# Shaping a minibinder for a carboxymuconolactone decarboxylase-like protein

The target is a bacterial carboxymuconolactone decarboxylase-like domain-containing protein.

Target sequence: MTEARVPRLPLQEAKAAADGAGVPDYMAELSIFQVLLNHPTLARAINDLLATMLWHGRLALRLRELAIMRIGWLTACDYEWTQHWRVACGLGVPAEDLLGVRDWSTHDGFGAVERAVLAATDEVVRDGAVSAQTWGACERELGADSAVLIELVTAIGAWRMIASMLHSLEVPLEDGVSSWPPHGQPPSR

Starting binder: SEEEEILEKLKEVMEGADEEDLEEKLEAIEEILKLSSEPSEIARRLVDSMSDELLAFLIKNALKEANKAQKRGNPFALFFFLQAGFKYLERQQ

Predicted complex (target, then binder):
């Protein structure tokens, strides 16, 4: 068993901590939350942020998952790539599109909206901000909806933070989860 | 037991689901799950009982229905679709 730098709470202890903090008990089954629930108040705040984007967000689920997959690739974050591969496939995003984020400029399955989102993702990860040109593309493709645009940049920032947290705390994948789907190929160093 | 009765009712709701009635059935699932003391576990057991055909149907409709549930603030629908997707992928390996 690989251990995180901060030990994961055992499942039943994690579920009890989740209940006390107001985090849904199914989140306690994820290694990231088994670590985070060592700090229940922070775990609640992070859950509320992610839940807002997942359950109450206006950004299309496909676009958010593609951005998250790109962040996992750019940051070489095994946990983020692997878990969101499972999420995205489970939601019916085509596997070829998930693989396409690795070199999205050449992937035929992406139109203007995917390219705008992925360009914004790269720029936030690389530069910390979206350029005026890419922002204009996002406005055109997402309909200049302020809530969606705020959600886009917030989601990119949030999952970049999560990647940093996963790396720094060395959060392992849950037992039985195979790294770097579909073929175990991490990004080149 | 009470939890077993909840599970059997959930199975009845999902019987014969199609694109026209899926949203209504998902809303019924959410209401029935409120009766459970362990709704995430019962939802998983429901998914475990589903045929590959039903799981594939749910995945085909997941993005559309999850987007609708997102707009209504219905967290169980998205969780439910994720569990169905995970089960289907597991069975395909």
């Amino acid at each position: 068993m690989t251990e995180a730098r901060v030990p994961r709470l055992p499942l039943q202890e994690a579920k009890a901590a989740a209940d006390g903090a107001g985090v849904p008990d199914y989140m306690a089954e994820l290694s990231i939350f088994q670590v985070l629930l060592n700090h229940p108040t922070l775990a609640r705040a992070i859950n509320d942020l992610l839940a807002t984007m997942l359950w109450h967000g206006r950004l299309a689920l496909r676009l958010r998952e593609l951005a998250i997959m790109r962040i996992g690739w750019l940051t070489a974050c095994d946990y983020e790539w692997t878990q969101h591969w499972r999420v995205a496939c489970g939601l019916g995003v085509p596997a070829e599109d998930l693989l396409g984020v690795r070199d999205w400029s050449t992937h035929d399955g992406f139109g203007a909206v995917e390219r705008a989102v992925l360009a914004a993702t790269d720029e936030v990860v690389r530069d910390g901000a979206v350029s005026a040109q890419t922002w204009g593309a996002c406005e055109r493709e997402l309909g200049a909806d302020s809530a969606v645009l705020i959600e886009l940049v917030t989601a990119i920032g949030a999952w970049r933070m999560i990647a940093s947290m996963l790396h720094s705390l060395e959060v392992p994948l849950e037992d039985g989860v195979s790294s770097w789907p579909p073929h175990g190929q991490p990004p080149s160093r | 037991s009470e939890e077993e009765e909840i599970l059997e009712k959930l199975k009845e709701v999902m019987e014969g689901a199609d694109e026209e009635d899926l949203e209504e059935k998902l809303e019924a699932i959410e209401e029935i799950l409120k009766l459970s003391s362990e709704p995430s576990e019962i939802a998983r057991r429901l998914v475990d009982s589903m045929s590959d055909e039903l799981l594939a149907f749910l995945i085909k409709n997941a993005l559309k229905e999850a987007n609708k549930a997102q707009k209504r603030g219905n967290p169980f629908a998205l969780f439910f679709f994720l569990q169905a997707g995970f089960k289907y992928l597991e069975r395909q390996q």

All structures and outcomes here are computed predictions about the binding interface, not measurements.

## The surface around target Trp55 and Leu91

What does Leu63Lys + Gln70Ile + Pro75Gly do to the starting binder? The mutant ranks lower and is set aside. Originally, binder Leu63 rests against target Leu61, Leu91 and Val93, binder Gln70 hydrogen-bonds to the backbone of target Met53 and Leu54, and binder Pro75 meets target Trp55. The mutant cannot be placed reliably. A charge among nonpolar groups, lost hydrogen bonds or a more flexible helix could each contribute.

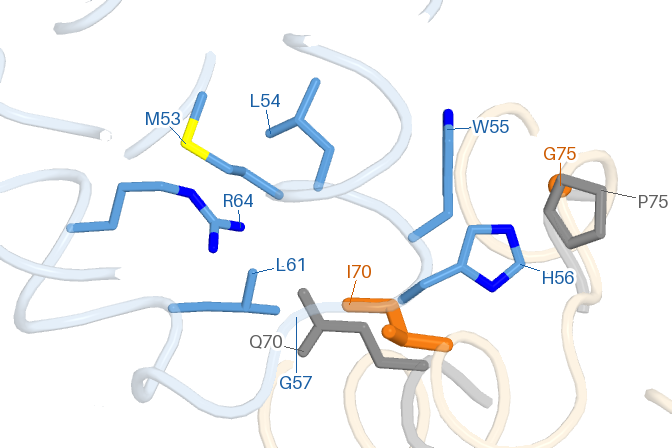
Gln70Ile and Pro75Gly laid onto the earlier pose near target Leu54 and Trp55, with old side chains gray, new ones orange and target residues blue. Dashes in these pictures mark polar contacts in a single prediction; the description keeps to bonds found in a majority of the models.

How does Glu41Lys + Leu78Ile + Phe86Ile compare with the start? It ranks far higher and becomes the running best, so all three swaps carry forward. Binder Glu41, on helix 3, has no steady partner, whereas lysine reaches target Asp25, plausibly a better match of charges. On helix 5, Ile78 keeps target Trp55 but gives up Leu54 and Leu91, and Ile86 only grazes target Arg86 and Gly90, where phenylalanine leans on Arg86 and Val87.

Elsewhere, binder Glu90 gains a salt bridge to target Arg86, binder Gln70 trades its hydrogen bond to the target backbone at Leu54 for one at Leu59, and binder Leu63 stops packing against target Leu91. No single swap can take the credit.

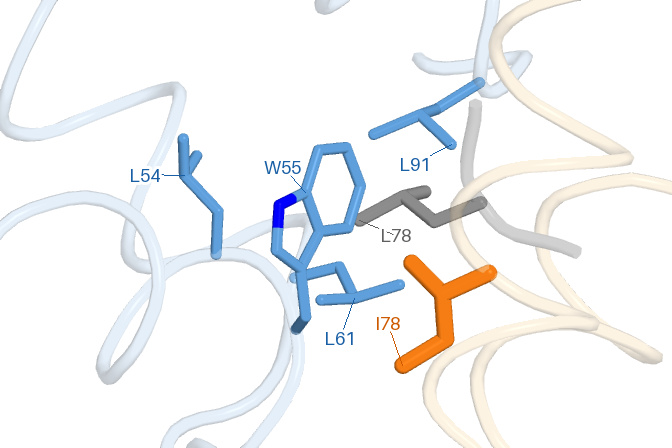
Leu78Ile beside target Leu54, Trp55, Leu61 and Leu91.

What happens with Leu82Lys? Predicted affinity falls sharply. In the running best, this helix 5 leucine nestles among target Trp55, Val87 and Leu91. With lysine, no dependable binding arrangement emerges, probably because burying a charge in that oily patch is costly.

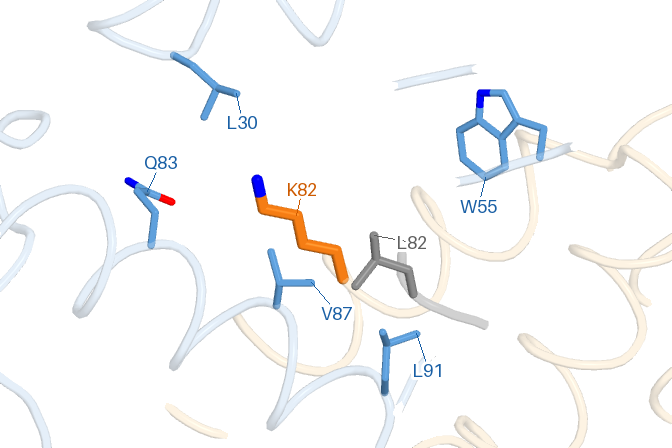
Leu82Lys with target Trp55, Val87 and Leu91.

Where does Leu63Gln + Gln70Asp + Pro75Met rank? Far lower than the running best. Before the swaps, binder Leu63 lies against target Arg62 and shares a backbone hydrogen bond with target Leu91. Binder Gln70 bonds to the backbone of target Gly57 and Leu59, while binder Pro75 touches target Trp55 and His56. The mutant's placement is uncertain. Aspartate is shorter than glutamine and lacks its hydrogen-bond donor, which is one possible cause.

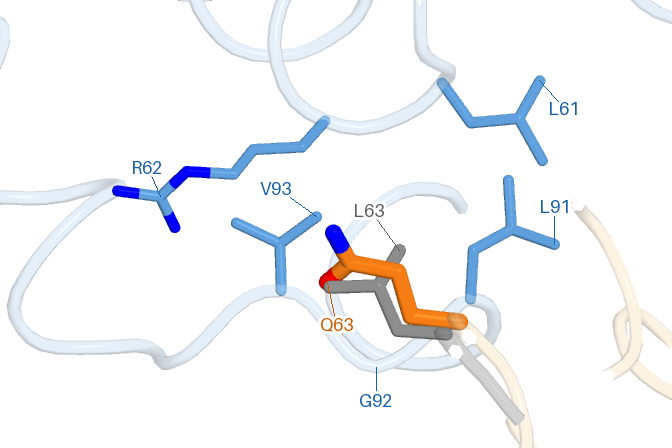
Leu63Gln near target Arg62, Leu91 and Val93.

What is the effect of Phe79Pro + Leu82His + Leu89Gln, all on helix 5? The set is predicted to be very harmful. It replaces the binder's Phe79 ring against target Tyr26 and Trp55, its Leu82 in the nonpolar patch, and its Leu89 against target Cys89. No convincing complex results. Proline may distort the helix, and the polar replacements may weaken its packing.

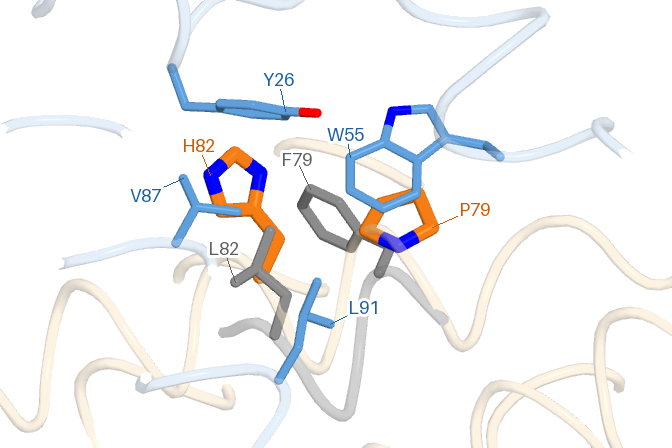
Leu82His and Phe79Pro with target Tyr26, Trp55, Val87 and Leu91.

## The target loops around Gly57 and Gly92

How does Leu63Ile + Phe81Ala + Leu89Trp fare? Predicted affinity decreases steeply. The two binder leucines contact target Arg62 and Cys89 respectively, while binder Phe81 only brushes target Gly90. The mutant has no reliable docking position. All three replacements are nonpolar, so shape and size seem to matter too, though their effects cannot be separated.

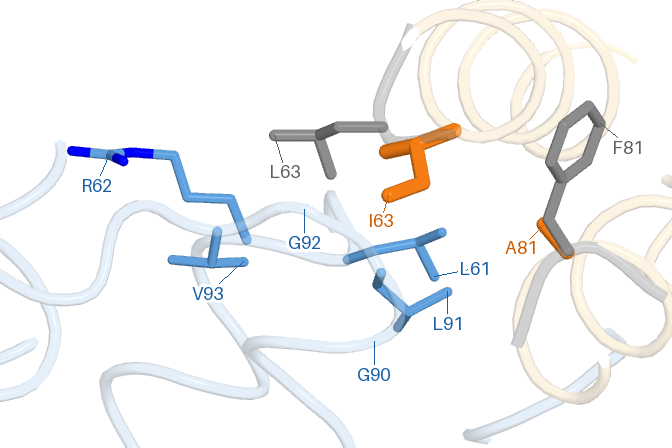
Leu63Ile and Phe81Ala overlaid on the earlier pose near target Arg62, Gly90 and Leu91.

Does Ile59Lys change the ranking? It is predicted to be harmless, with no clear gain, so the running best keeps isoleucine. Either side chain at this helix 4 position just skims target Cys89, Gly90 and Gly92, and binder Leu63 picks up a contact with target Gly92. At this rim, the lysine's charge can probably stay in water.

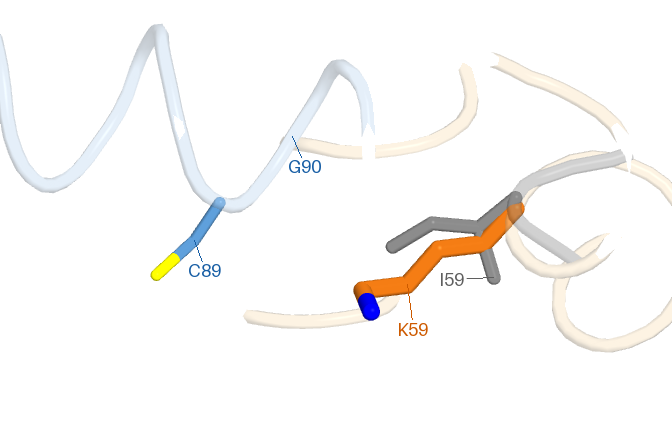
Ile59Lys beside target Cys89 and Gly90.

What about Gln70Ile alone? It ranks far lower. From helix 4, the glutamine fits against target Gly57, Arg58 and Leu61 and hydrogen-bonds to the loop's backbone. Isoleucine's side chain cannot make such bonds, a likely reason why the mutant finds no well-defined position on the target.

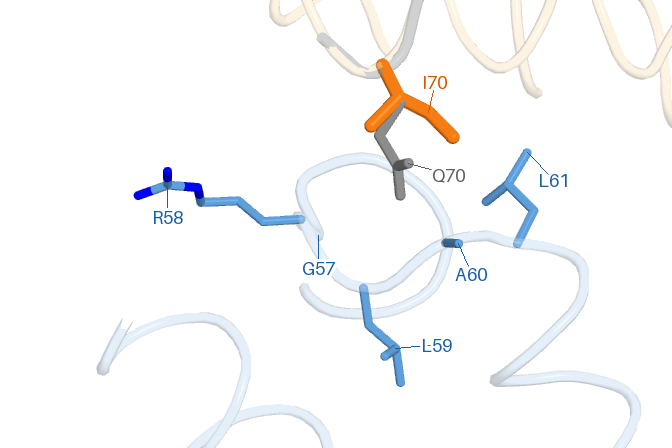
Gln70Ile superimposed on the earlier pose beside target Gly57, Arg58 and Leu59.

How does the binder respond to Asn67Phe + Phe79Met + Phe81Ser? Its predicted affinity falls a long way. Binder Asn67 and Phe81 have only glancing contacts, with target Leu61 and Gly90 respectively, whereas binder Phe79 engages target Tyr26 and Trp55. Losing that aromatic packing may matter, but with three swaps and an uncertain complex the cause remains open.

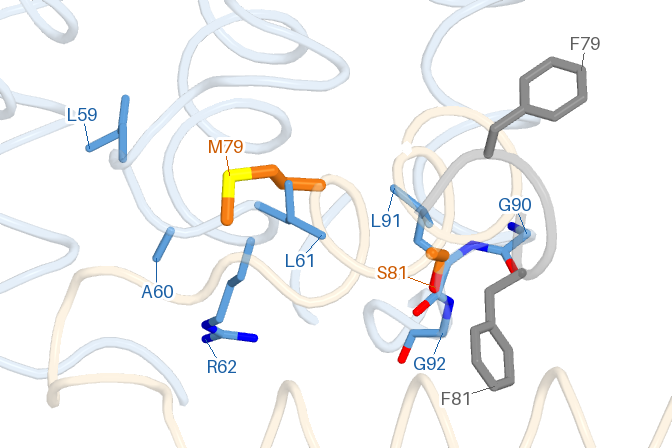
Phe79Met and Phe81Ser laid onto the earlier pose, with target Leu61, Gly90 and Leu91.

What follows from Gln70Tyr + Pro75Leu + Leu82Ile? The mutant ranks much lower. It alters the binder's link to the target Gly57 loop along with two residues touching target Trp55, and it cannot be docked with confidence. Tyrosine may be too bulky to reproduce glutamine's bonds, and the other swaps may fit the tryptophan poorly.

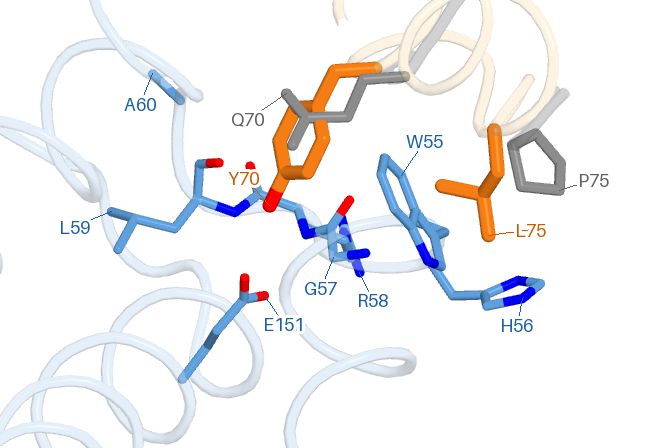
Gln70Tyr and Pro75Leu overlaid on the earlier pose near target Trp55, His56 and Gly57.

## Packing along binder helices 4 and 5

What does adding a hydroxyl through Phe79Tyr do? Predicted affinity decreases greatly. Phenylalanine contacts both Tyr26 and Trp55 of the target, but tyrosine keeps only Tyr26. The hydroxyl's need for space or a polar partner may draw the ring away from the tryptophan.

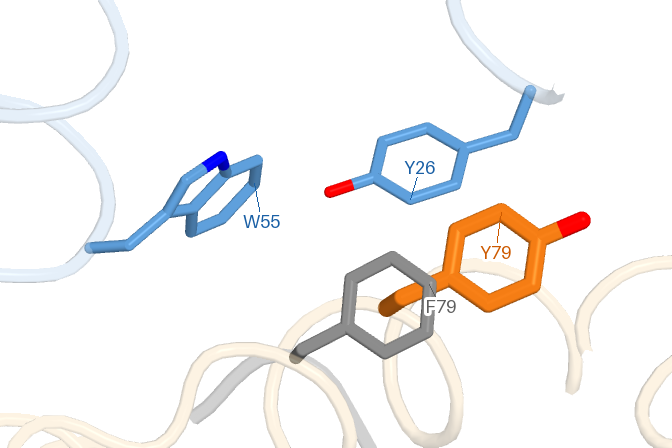
Phe79Tyr with target Tyr26 and Trp55.

And Ala66Ser, on helix 4? The ranking is essentially unchanged, and alanine stays. Alanine lightly touches target Leu61, while serine grazes both target Leu61 and Leu91. So marginal a contact apparently accommodates either small residue.

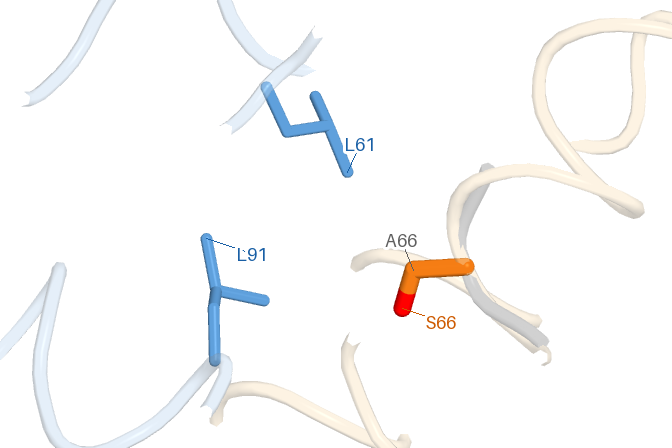
Ala66Ser near target Leu61 and Leu91.

How does Phe81Gln compare with the running best? It is predicted to be strongly harmful. Phenylalanine scarcely reaches target Gly90, yet glutamine leaves the complex poorly defined. Target contacts do not explain this. A nonpolar residue here may support the binder's own fold.

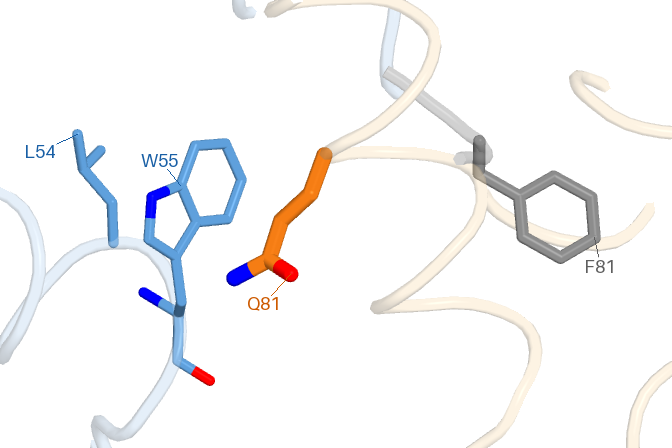
Phe81Gln superimposed on the earlier pose, with target Leu54 and Trp55.

Which way does Leu63Phe move predicted affinity? It falls substantially. The ring keeps target Arg62 and reaches Gly92, but the backbone hydrogen bond to target Leu91 disappears. Although binder Leu89 gains target Arg86, binder Gln70 loses its packing against target Gly57 and Arg58, and binder Leu82 loses target Leu91. The larger side chain seems to nudge other contacts out of place.

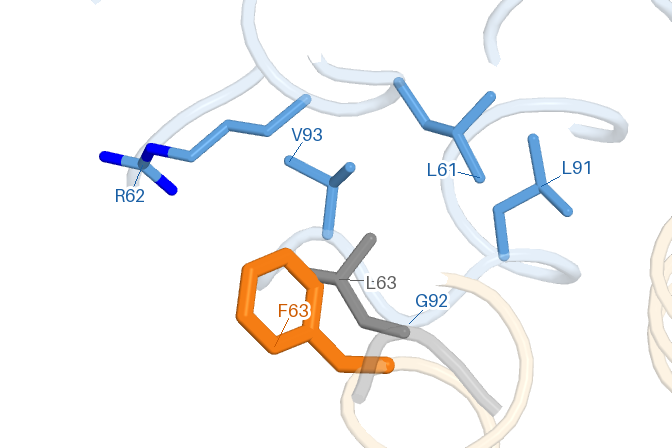
Leu63Phe beside target Arg62, Leu91 and Gly92.

What comes of Lys41Ser + Gln70Tyr + Phe81Leu? The combination ranks far lower. It removes the lysine beside target Asp25, the glutamine bonded to target Gly57 and Leu59, and the ring near target Gly90, leaving no trustworthy placement. Losing the glutamine is a plausible cause, given the result for Gln70Ile alone.

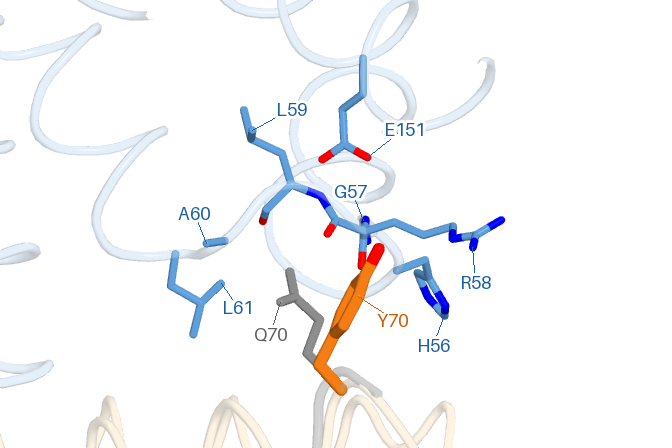
Gln70Tyr laid onto the earlier pose near target Gly57, Arg58 and Leu59.

What about Phe81Leu alone? Predicted affinity rises, and the swap joins the running best. Like phenylalanine, leucine only brushes target Gly90, but neighboring binder Leu82 now rests against that glycine. A smaller, still nonpolar side chain may let helix 5 settle more snugly. This also suggests that the previous mutant's drop involves Lys41Ser, Gln70Tyr or both.

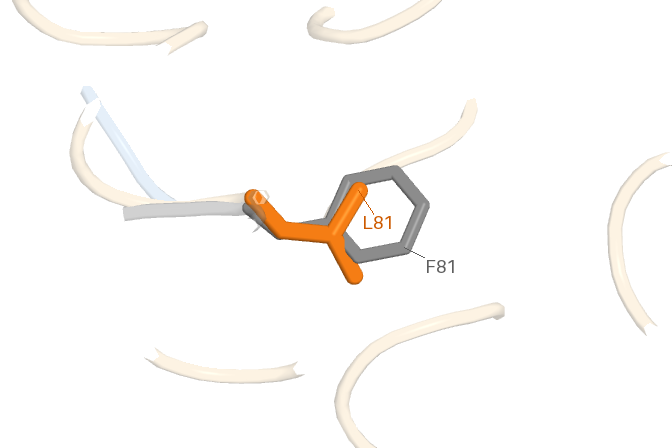
Phe81Leu, with no target residue close enough to be drawn.

## The whole interface

The best design overall carries Glu41Lys + Leu78Ile + Phe81Leu + Phe86Ile. It ranks far higher than the start, and its interface is predicted with confidence.

Final binder: SEEEEILEKLKEVMEGADEEDLEEKLEAIEEILKLSSEPSKIARRLVDSMSDELLAFLIKNALKEANKAQKRGNPFAIFFLLQAGIKYLERQQ

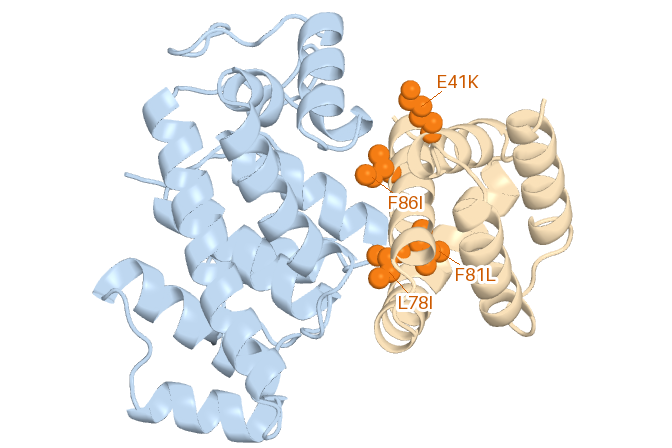
The final complex, with the target pale blue, the binder pale orange and side chains that differ from the start as orange spheres.

The predictions favor a closely fitted nonpolar face on binder helix 5. Its Pro75, Ile78, Phe79 and Leu82 gather around target Trp55, with the phenylalanine also reaching target Tyr26 and the leucine covering target Val87, Gly90 and Leu91. Binder position 81 does best with leucine among the residues tried, despite little direct contact. On helix 4, the favored residues are Gln70, whose amide bonds to the backbone of target Gly57 and Leu59, and Leu63, which fits against target Arg62 and Val93.

Complementary charges surround this center: binder Lys41 lies by target Asp25, and binder Arg44 and Glu90 form salt bridges with target Glu29 and Arg86 respectively, though none is tested alone. Binder positions 59 and 66 tolerate the polar swaps tried. The predictions argue against a charge at binder position 82, a polar residue at 81, an added hydroxyl at 79, a bulky ring at 63 and giving up the glutamine at 70.